# Antibody variants against holo-[acyl-carrier-protein] synthase

An aspartate in a loop, lying between a histidine and the first turn of a helix, was the most distinctive residue of the site examined on this holo-[acyl-carrier-protein] synthase from the Terrabacteria group. A series of antibody Fv variants was ranked against that site. All structures and binding outcomes described here were computed, and none rests on a measured affinity.

Target sequence: MEVGIDVIEIDRIQQTLERFGDRFLRRVYTERERERYGRRPAELAARFAAKEAVMKALGTGVRGIRWRDIEVLPNRRGKPIVVLHDTAAARAAHLGLTHFSISLTHSRSVAMAVVVATKRAPMDGEADGS

Starting Fv: VH: QVQLQESGPGLVKPSETLSLTCTVSGFSVKDYNWHWVRQAPGKGLEWLGVISFNRDTAYNTPFTSRLTISVDTSKNQFSLKLSSVTAADTAVYYCARSDSSAFDHWGQGTLVTVSS VL: EIVLTQSPDFQSVTPKEKVTITCRASQSVIYAYHWYQQKPDQSPKLLIKHASTLESGIPSRFSGSGSGTDFTLTINSLEAEDAATYYCQQSFLLPATFGQGTKLEIK

This is the structural model for those sequences.
């Protein structure tokens, strides 16, 4: 079981947006995240914290994993779900981490995320299907 | 414009190592993630593995002991080695690029036959 | 691993008809699924990515819809050139997996 947590000030995200604009968004967020949250600094901050929390759970920090390879979008009920792409998926597979649970929240000034990543539980079907 | 092209021997003897190279043009191998996918004659697609731009790899479970994927950034190439092959490894082998996990570019495919 | 089951395995269709191909996942893949077309002796070609996004250069008669467990590729007004085998693929969890394929033929 691996855990990551991160907290970020929403103003820090706003300042980065003011300074770098769309370049920051394209570097950090997927197209779907930008379409959904690109004009919502608190939600962007929460997703930034989520991506850092996932990187911590994967044991790498920001090096070696692209920000947009960690995607956080809602399921049908609006619950945030982590989808790993490319570099992040490869890292998770190398570590045997198959389940990522995430929770996000924000106040007026800060956003935070917690991530719990677990290894695949041994099951008869998995032994056969792999 | 050819963007991905597989190359390597089309015939490999049982128990030997299958070795393929994918040459990439129009993109840098450093900017994307690179996969090998195969298709046995008359069968569906089977994902073999990925190498990321940071050199992390992941292999499909049946292949973890036999498969190596590597990248050569100076030649803009990535490669597959599959050791201890049998007739079951006869297939068309494709290299592919992914961006956000969709395989948006594929090589033309190369048939590799494992036979004495 | 996540198993994808397509339906039907084979369909003989008349030009200009609407065609629907379904894919069922053994667990939710939310948006992380894609559709490919493969013509005989050719490599697969990406049609739809991330559930419903049409890849650049793909005709608008192709569309994707559905849930994370039951999803559909639709061809509105089939053309003769659409005769091919179609695959769904999930990327929610490695190993990436494909459906078994659906072969479309023209009557």
């Amino acid at each position: 079981m691996e855990v990551g947590i991160d907290v970020i000030e929403i103003d820090r995200i706003q300042q980065t947006l003011e300074r770098f604009g769309d370049r920051f968004l394209r570097r950090v967020y997927t197209e779907r995240e930008r379409e959904r949250y690109g004009r919502r600094p608190a939600e962007l901050a929460a997703r930034f914290a989520a991506k850092e929390a996932v990187m911590k759970a994967l044991g790498t920090g920001v090096r070696g994993i692209r920000w947009r390879d960690i995607e956080v979008l809602p399921n049908r009920r609006g619950k945030p779900i982590v989808v790993l792409h490319d570099t992040a998926a490869a890292r998770a597979a190398h570590l045997g981490l198959t389940h990522f649970s995430i929770s996000l929240t924000h106040s007026r000034s800060v956003a935070m995320a917690v991530v719990v990543a677990t290894k695949r539980a041994p099951m008869d079907g998995e032994a056969d299907g792999s | 414009q050819v963007q991905l092209q597989e190359s390597g021997p089309g015939l490999v003897k049982p128990s030997e190592t299958l070795s393929l190279t994918c040459t990439v043009s129009g993109f840098s191998v450093k900017d994307y993630n690179w996969h090998w996918v195969r298709q046995a004659p008359g069968k569906g697609l089977e994902w073999l593995g990925v190498i990321s731009f940071n050199r992390d790899t992941a292999y499909n479970t049946p292949f973890t002991s036999r498969l190596t994927i590597s990248v050569d950034t100076s030649k803009n190439q990535f490669s597959l080695k599959l050791s201890s092959v049998t007739a079951a490894d006869t297939a068309v082998y494709y290299c592919a690029r992914s961006d956000s996990s969709a395989f948006d570019h594929w090589g033309q495919g190369t048939l590799v036959t494992v036979s004495s | 691993e996540i198993v994808l089951t397509q339906s039907p395995d084979f369909q003989s269709v008349t030009p200009k008809e609407k065609v629907t191909i379904t894919c069922r996942a053994s667990q939710s893949v939310i948006y992380a699924y894609h559709w490919y077309q493969q013509k005989p002796d050719q490599s697969p070609k990406l049609l739809i990515k991330h559930a419903s996004t049409l890849e650049s250069g793909i005709p608008s008669r192709f569309s994707g819809s559905g849930s994370g467990t039951d999803f559909t590729l639709t061809i509105n007004s089939l053309e003769a050139e659409d005769a091919a085998t179609y695959y769904c693929q999930q990327s929610f969890l490695l190993p990436a997996t494909f459906g078994q394929g659906t072969k479309l033929e023209i009557k």

Antibody residues carry the prefix HC (heavy chain) or LC (light chain) and are numbered sequentially along each chain; residues without a prefix belong to the target. In the starting model, CDR-H3 hydrogen-bonded to H85 and D86, while CDR-H1 and CDR-H2 gathered around T87. The light chain covered the strand residues L73, I81, V83 and T98 and the helical residues R32, A89 and A93. Each step was compared with the parent sequence, meaning the best design up to that point.

## Step 1: HC S98I and HC S101Y

The CDR-H3 pair HC S98I and HC S101Y was predicted to be severely damaging. In the parent, HC S98 hydrogen-bonded to D86 and HC S101 to H85. The variant could not be placed reliably on the target, possibly because bulky side chains did not fit where the serines had approached the loop.

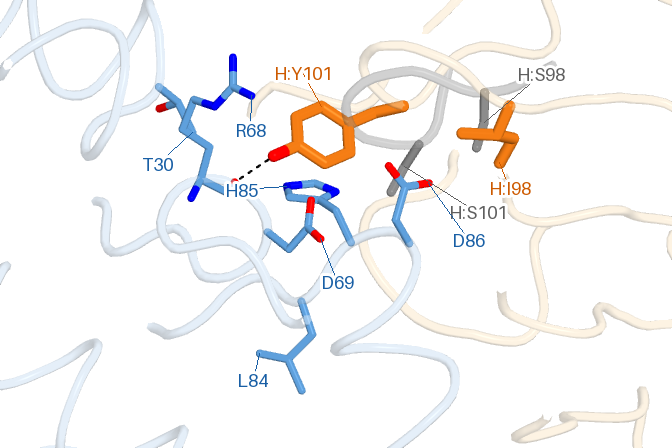
HC S98I and HC S101Y near H85 and D86, with old side chains gray, new ones orange and target residues blue. Throughout, dashed lines are the polar contacts of just the one model drawn; the discussion ignores those that don't recur across predictions.

## Step 2: HC A58G and HC S100R

With HC A58G in CDR-H2 and HC S100R in CDR-H3, predicted affinity was lower. Glycine gave up a marginal contact with A90 and A93. Arginine kept the serine's packing against H85 and formed a salt bridge with E71, but also brought its positive charge close to R68. That repulsion, together with the loss of LC H50 packing against R32, may have outweighed the gains.

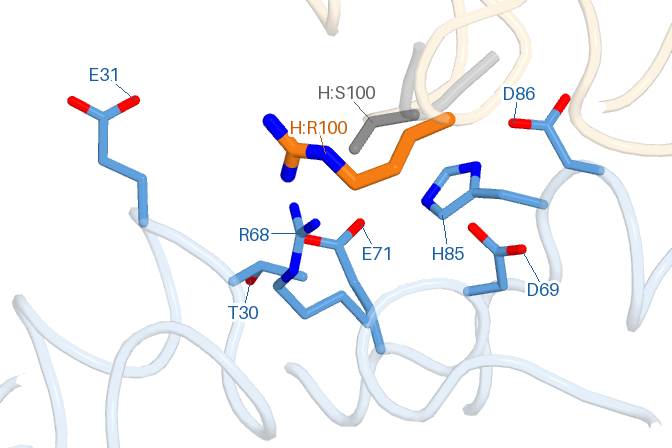
HC S100R among target R68, E71, H85 and D86.

## Step 3: HC D99H and LC L93T

Combining HC D99H with LC L93T was expected to hurt binding greatly. HC D99 in CDR-H3 had sat near the similarly charged D86, and LC L93 in CDR-L3 had rested against T98. Although removing a repulsion is usually attractive, no dependable complex emerged, leaving the cause unresolved.

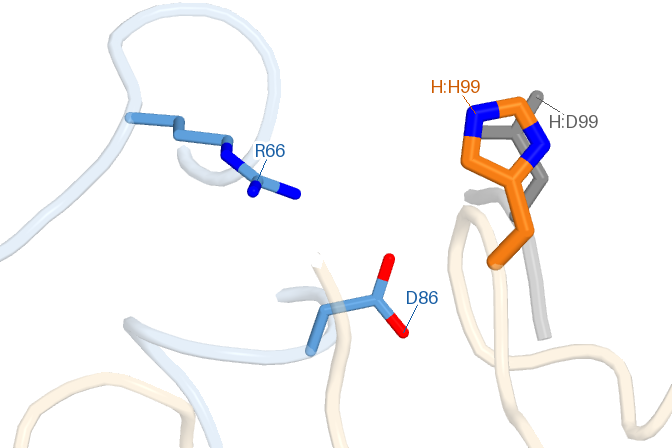
HC D99H with target R66 and D86.

## Step 4: HC S100R and LC L93I

HC S100R, now paired with LC L93I, was predicted to weaken binding. The arginine again lay near R68, this time without the serine's contacts to H85 and D86. Isoleucine only grazed T98, and LC H50 lost its hydrogen bond to R32. Both arginine variants suggested that positive charge was poorly suited to a position so near R68.

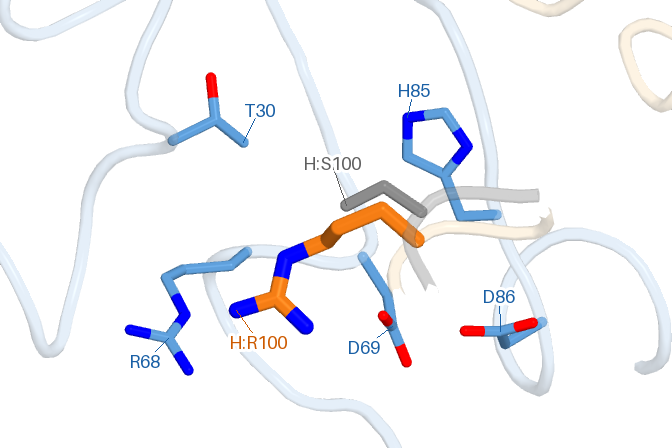
HC S100R beside target R68, H85 and D86.

## Step 5: HC S52T and LC H50W

HC S52T in CDR-H2 and LC H50W in CDR-L2 were together predicted to be beneficial, and both entered the parent sequence. Threonine lay against T87 as serine had, while tryptophan kept the packing against R32 without the histidine's hydrogen bond. Elsewhere, HC A58 settled onto A90 and HC D99 no longer lay close to D86. The benefit may therefore have been indirect.

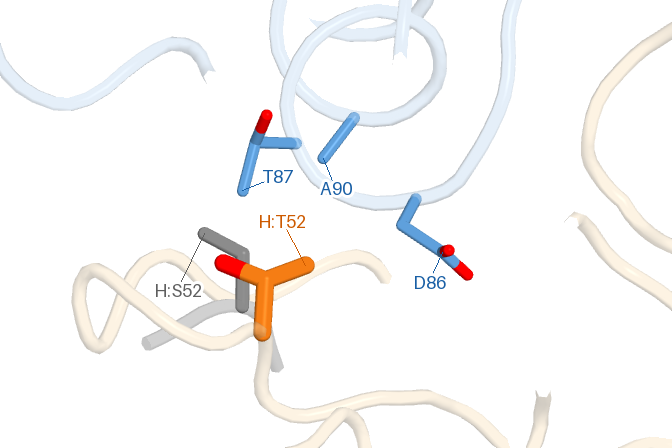
HC S52T with target D86, T87 and A90.

## Step 6: LC Y31V and LC W50Y

Predicted affinity was far lower with LC Y31V and LC W50Y. In the new parent, LC Y31 of CDR-L1 spanned R32, E71, L73 and V83 and hydrogen-bonded to E71. Valine, short and without a hydroxyl, scarcely reached L73. Because LC Y50 still packed against R32, the loss of the CDR-L1 tyrosine seemed the likelier cause.

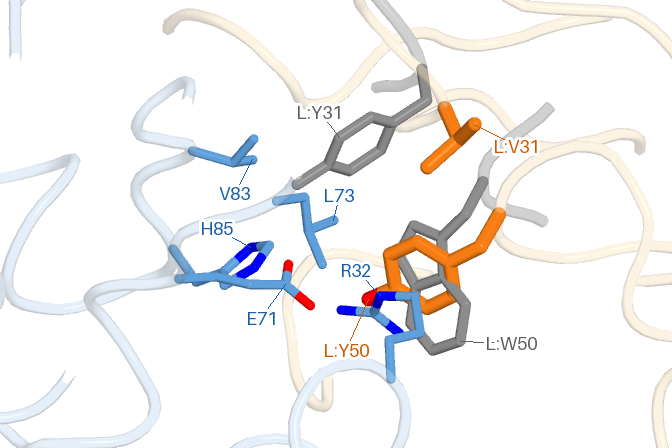
LC Y31V and LC W50Y with target R32, E71, L73 and V83.

## Step 7: LC I30M and LC L93G

The substitutions LC I30M and LC L93G were predicted to be strongly deleterious. LC I30 in CDR-L1 had covered I81, and LC L93 had covered T98. No trustworthy binding arrangement was obtained. Glycine removes a side chain and loosens the backbone, and methionine is more flexible than isoleucine, so either could have unsettled the packing against the strands.

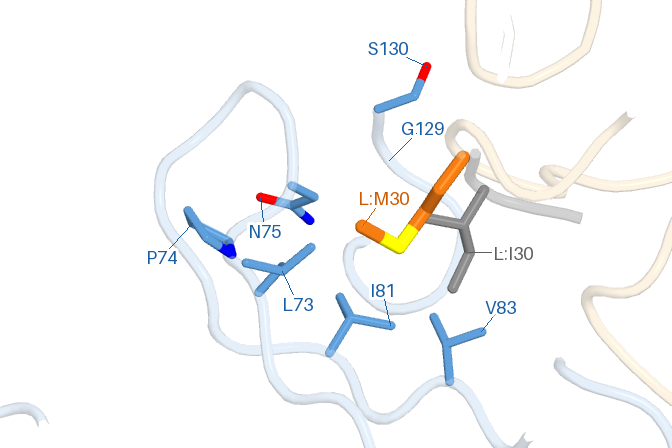
LC I30M near target L73, I81 and V83.

## Step 8: HC T57D and HC S98R

Introducing HC T57D and HC S98R was predicted to weaken binding sharply. The backbone of HC T57 in CDR-H2 had hydrogen-bonded to H94, and HC S98 to D86; the variant's placement was too uncertain to assign contacts. Arginine complements an aspartate in charge, but it may have been too long for the serine's space.

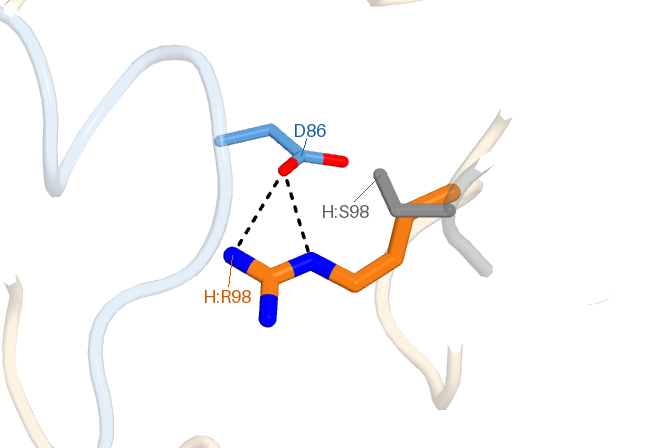
HC S98R and target D86.

## Step 9: HC T52S and HC D56T

The reversion HC T52S, together with HC D56T in the same loop, was expected to hurt. Serine still contacted T87, but threonine lost the aspartate's hydrogen bond to H94 and only brushed T87 and A90. The antibody shifted, gaining heavy-chain hydrogen bonds to R66, R68 and D69 while losing light-chain packing against I81 and A93. The new polar contacts apparently did not compensate.

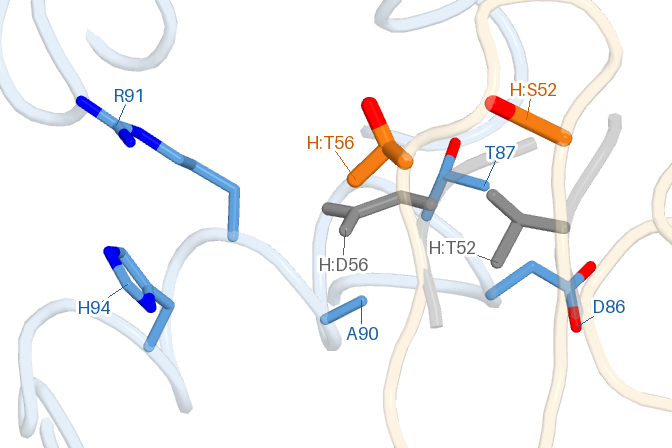
HC T52S and HC D56T alongside target T87, A90 and H94.

## Step 10: HC D56S and HC A58G

HC D56S with HC A58G was predicted to be highly damaging. Both parent residues faced the target helix, where HC D56 bonded to H94 and HC A58 touched A90. The variant gave no reliable complex. Shortening both side chains plausibly deprived CDR-H2 of support along that helix.

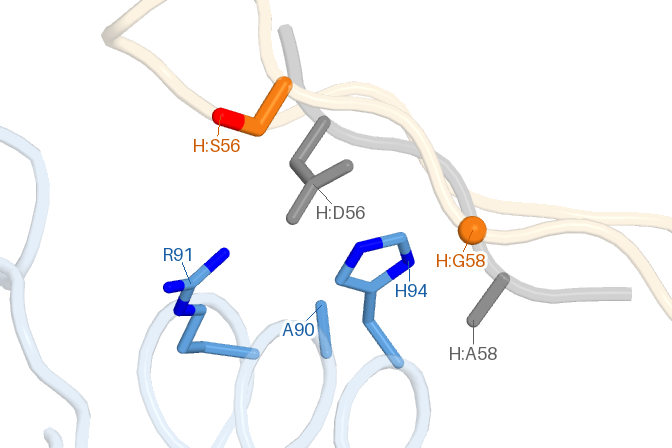
HC D56S and HC A58G with target A90, R91 and H94.

## Step 11: HC S100G and HC S101N

For HC S100G and HC S101N, predicted affinity was much lower. The parent serines had engaged H85, the first by packing and the second by a hydrogen bond. Glycine instead made a backbone hydrogen bond to D86, while asparagine bonded to the backbone of L84 and D86 and lay against H85, as did LC W50. These contacts did not readily explain so large a decline.

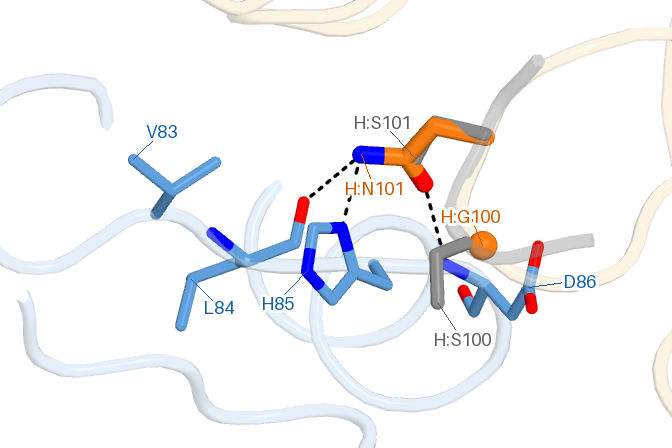
HC S100G and HC S101N beside target L84, H85 and D86.

## Step 12: HC D56I and LC Y31I

Two isoleucine substitutions, HC D56I and LC Y31I, were predicted to be severely deleterious. HC I56 packed against A90 in place of the hydrogen bond to H94. LC I31 retained L73 but lost R32, V83 and the bond to E71. At H85, packing by HC S100 gave way to packing by LC W50. Purely aliphatic side chains appeared to be poor replacements for residues with polar partners.

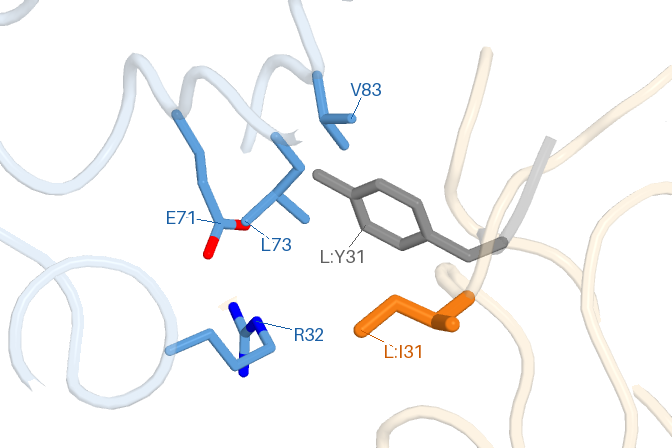
LC Y31I with target R32, E71, L73 and V83.

## Step 13: HC N33V and LC W50H

HC N33V in CDR-H1 and the reversion LC W50H were predicted to strengthen binding, and both were carried forward. Valine gave up the asparagine's hydrogen bond to D86 but packed against both D86 and T87, and histidine restored the hydrogen bond to R32. HC D56 also gained a salt bridge with R91. These gains seemingly outweighed several costs: HC D99 approached D86 again, HC A58 left A90, and LC Y31 lost its R32 packing and E71 hydrogen bond.

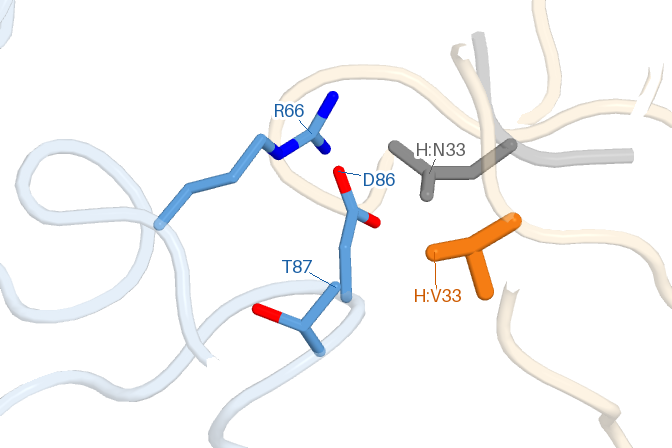
HC N33V near target R66, D86 and T87.

## Step 14: HC T52S and LC I30F

The pairing of HC T52S with LC I30F was predicted to be advantageous, and this variant became the parent sequence. Serine made only glancing contact with G64, T87 and A90. Phenylalanine kept the isoleucine's packing against I81, though not against V83 or A127. Next to it, LC Y31 regained its R32 packing and E71 hydrogen bond, while HC D56 came to rest against H94. The new ring may have helped by positioning the neighbouring tyrosine, although its effect was not isolated.

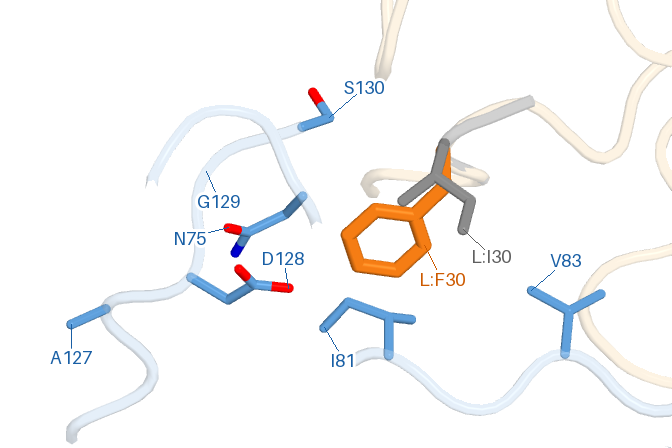
LC I30F with target N75, I81, V83 and A127.

## Step 15: HC V33T and HC S101G

HC V33T and HC S101G were predicted to be deleterious. Threonine, similar in shape to valine, preserved the contacts with D86 and T87. Glycine kept the backbone hydrogen bond to D86 but lost the serine's hydrogen bond and packing with H85, and HC D56 no longer packed against H94. The missing serine side chain offered the most direct explanation.

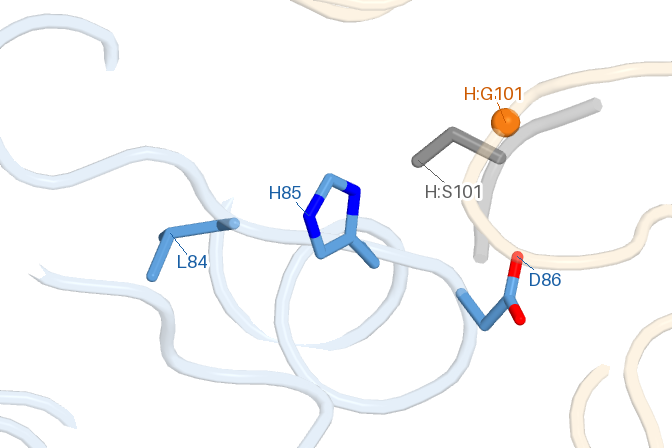
HC S101G beside target L84, H85 and D86.

## Step 16: HC T57S and HC S98K

Together, HC T57S and HC S98K were expected to hurt binding severely. The backbone hydrogen bond from HC position 57 to H94 survived, whereas lysine lost the serine's bond to D86 and hardly contacted it. As with isoleucine and arginine, a larger residue at HC position 98 seemed unable to replace the small hydroxyl-bearing one.

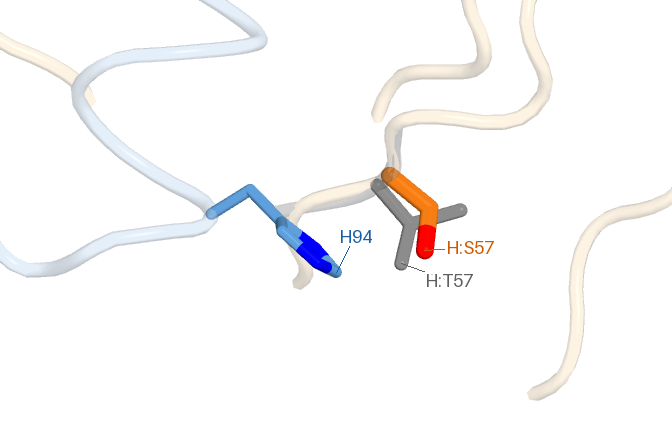
HC T57S and target H94.

## The resulting design and the preferences of the site

The best design overall came from step 14, and its predicted affinity was far higher than that of the starting Fv. Since HC position 52 and LC position 50 had both reverted, it differed from the start only by HC N33V and LC I30F, whose separate contributions were not resolved. Its interface was modelled with confidence.

Final Fv: VH: QVQLQESGPGLVKPSETLSLTCTVSGFSVKDYVWHWVRQAPGKGLEWLGVISFNRDTAYNTPFTSRLTISVDTSKNQFSLKLSSVTAADTAVYYCARSDSSAFDHWGQGTLVTVSS VL: EIVLTQSPDFQSVTPKEKVTITCRASQSVFYAYHWYQQKPDQSPKLLIKHASTLESGIPSRFSGSGSGTDFTLTINSLEAEDAATYYCQQSFLLPATFGQGTKLEIK

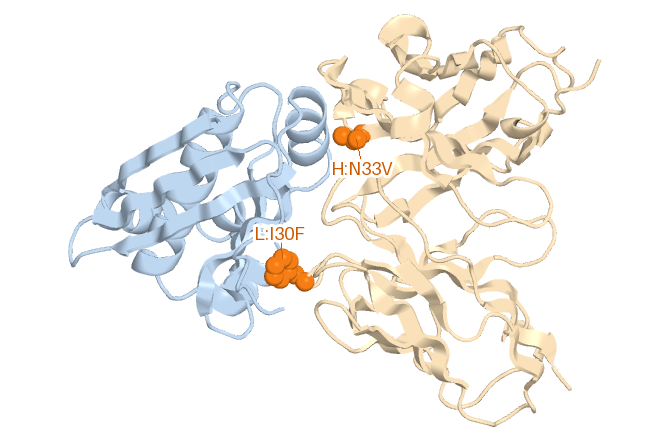
The final complex, with the target pale blue, the antibody pale orange, and HC V33 and LC F30 as orange spheres.

Around H85, D86 and T87, the predictions favored small side chains. Serines at HC positions 98, 100 and 101 supplied side-chain or backbone hydrogen bonds to the loop, and valine at HC position 33 added compact packing. Along the helix, they favored an aspartate at HC position 56 facing R91 and H94, supported by the backbone of HC T57 and the methyl group of HC A58.

Across the strands, the preference was for aromatic and hydrophobic residues: LC F30 on I81, LC F92 on V83, LC L93 on T98, and LC Y31, which combined broad packing with a hydrogen bond to E71. HC position 52 and LC position 50 appeared more permissive, since the parent sequences held serine or threonine at the former and histidine or tryptophan at the latter.

Because substitutions always came in pairs, the cautions remain inferences. The predictions disfavored enlarging HC S98, even with a charge complementary to D86, placing arginine at HC position 100 near R68, replacing HC S101, HC D56 or LC L93, trimming HC A58 to glycine, and exchanging LC Y31 for an aliphatic residue.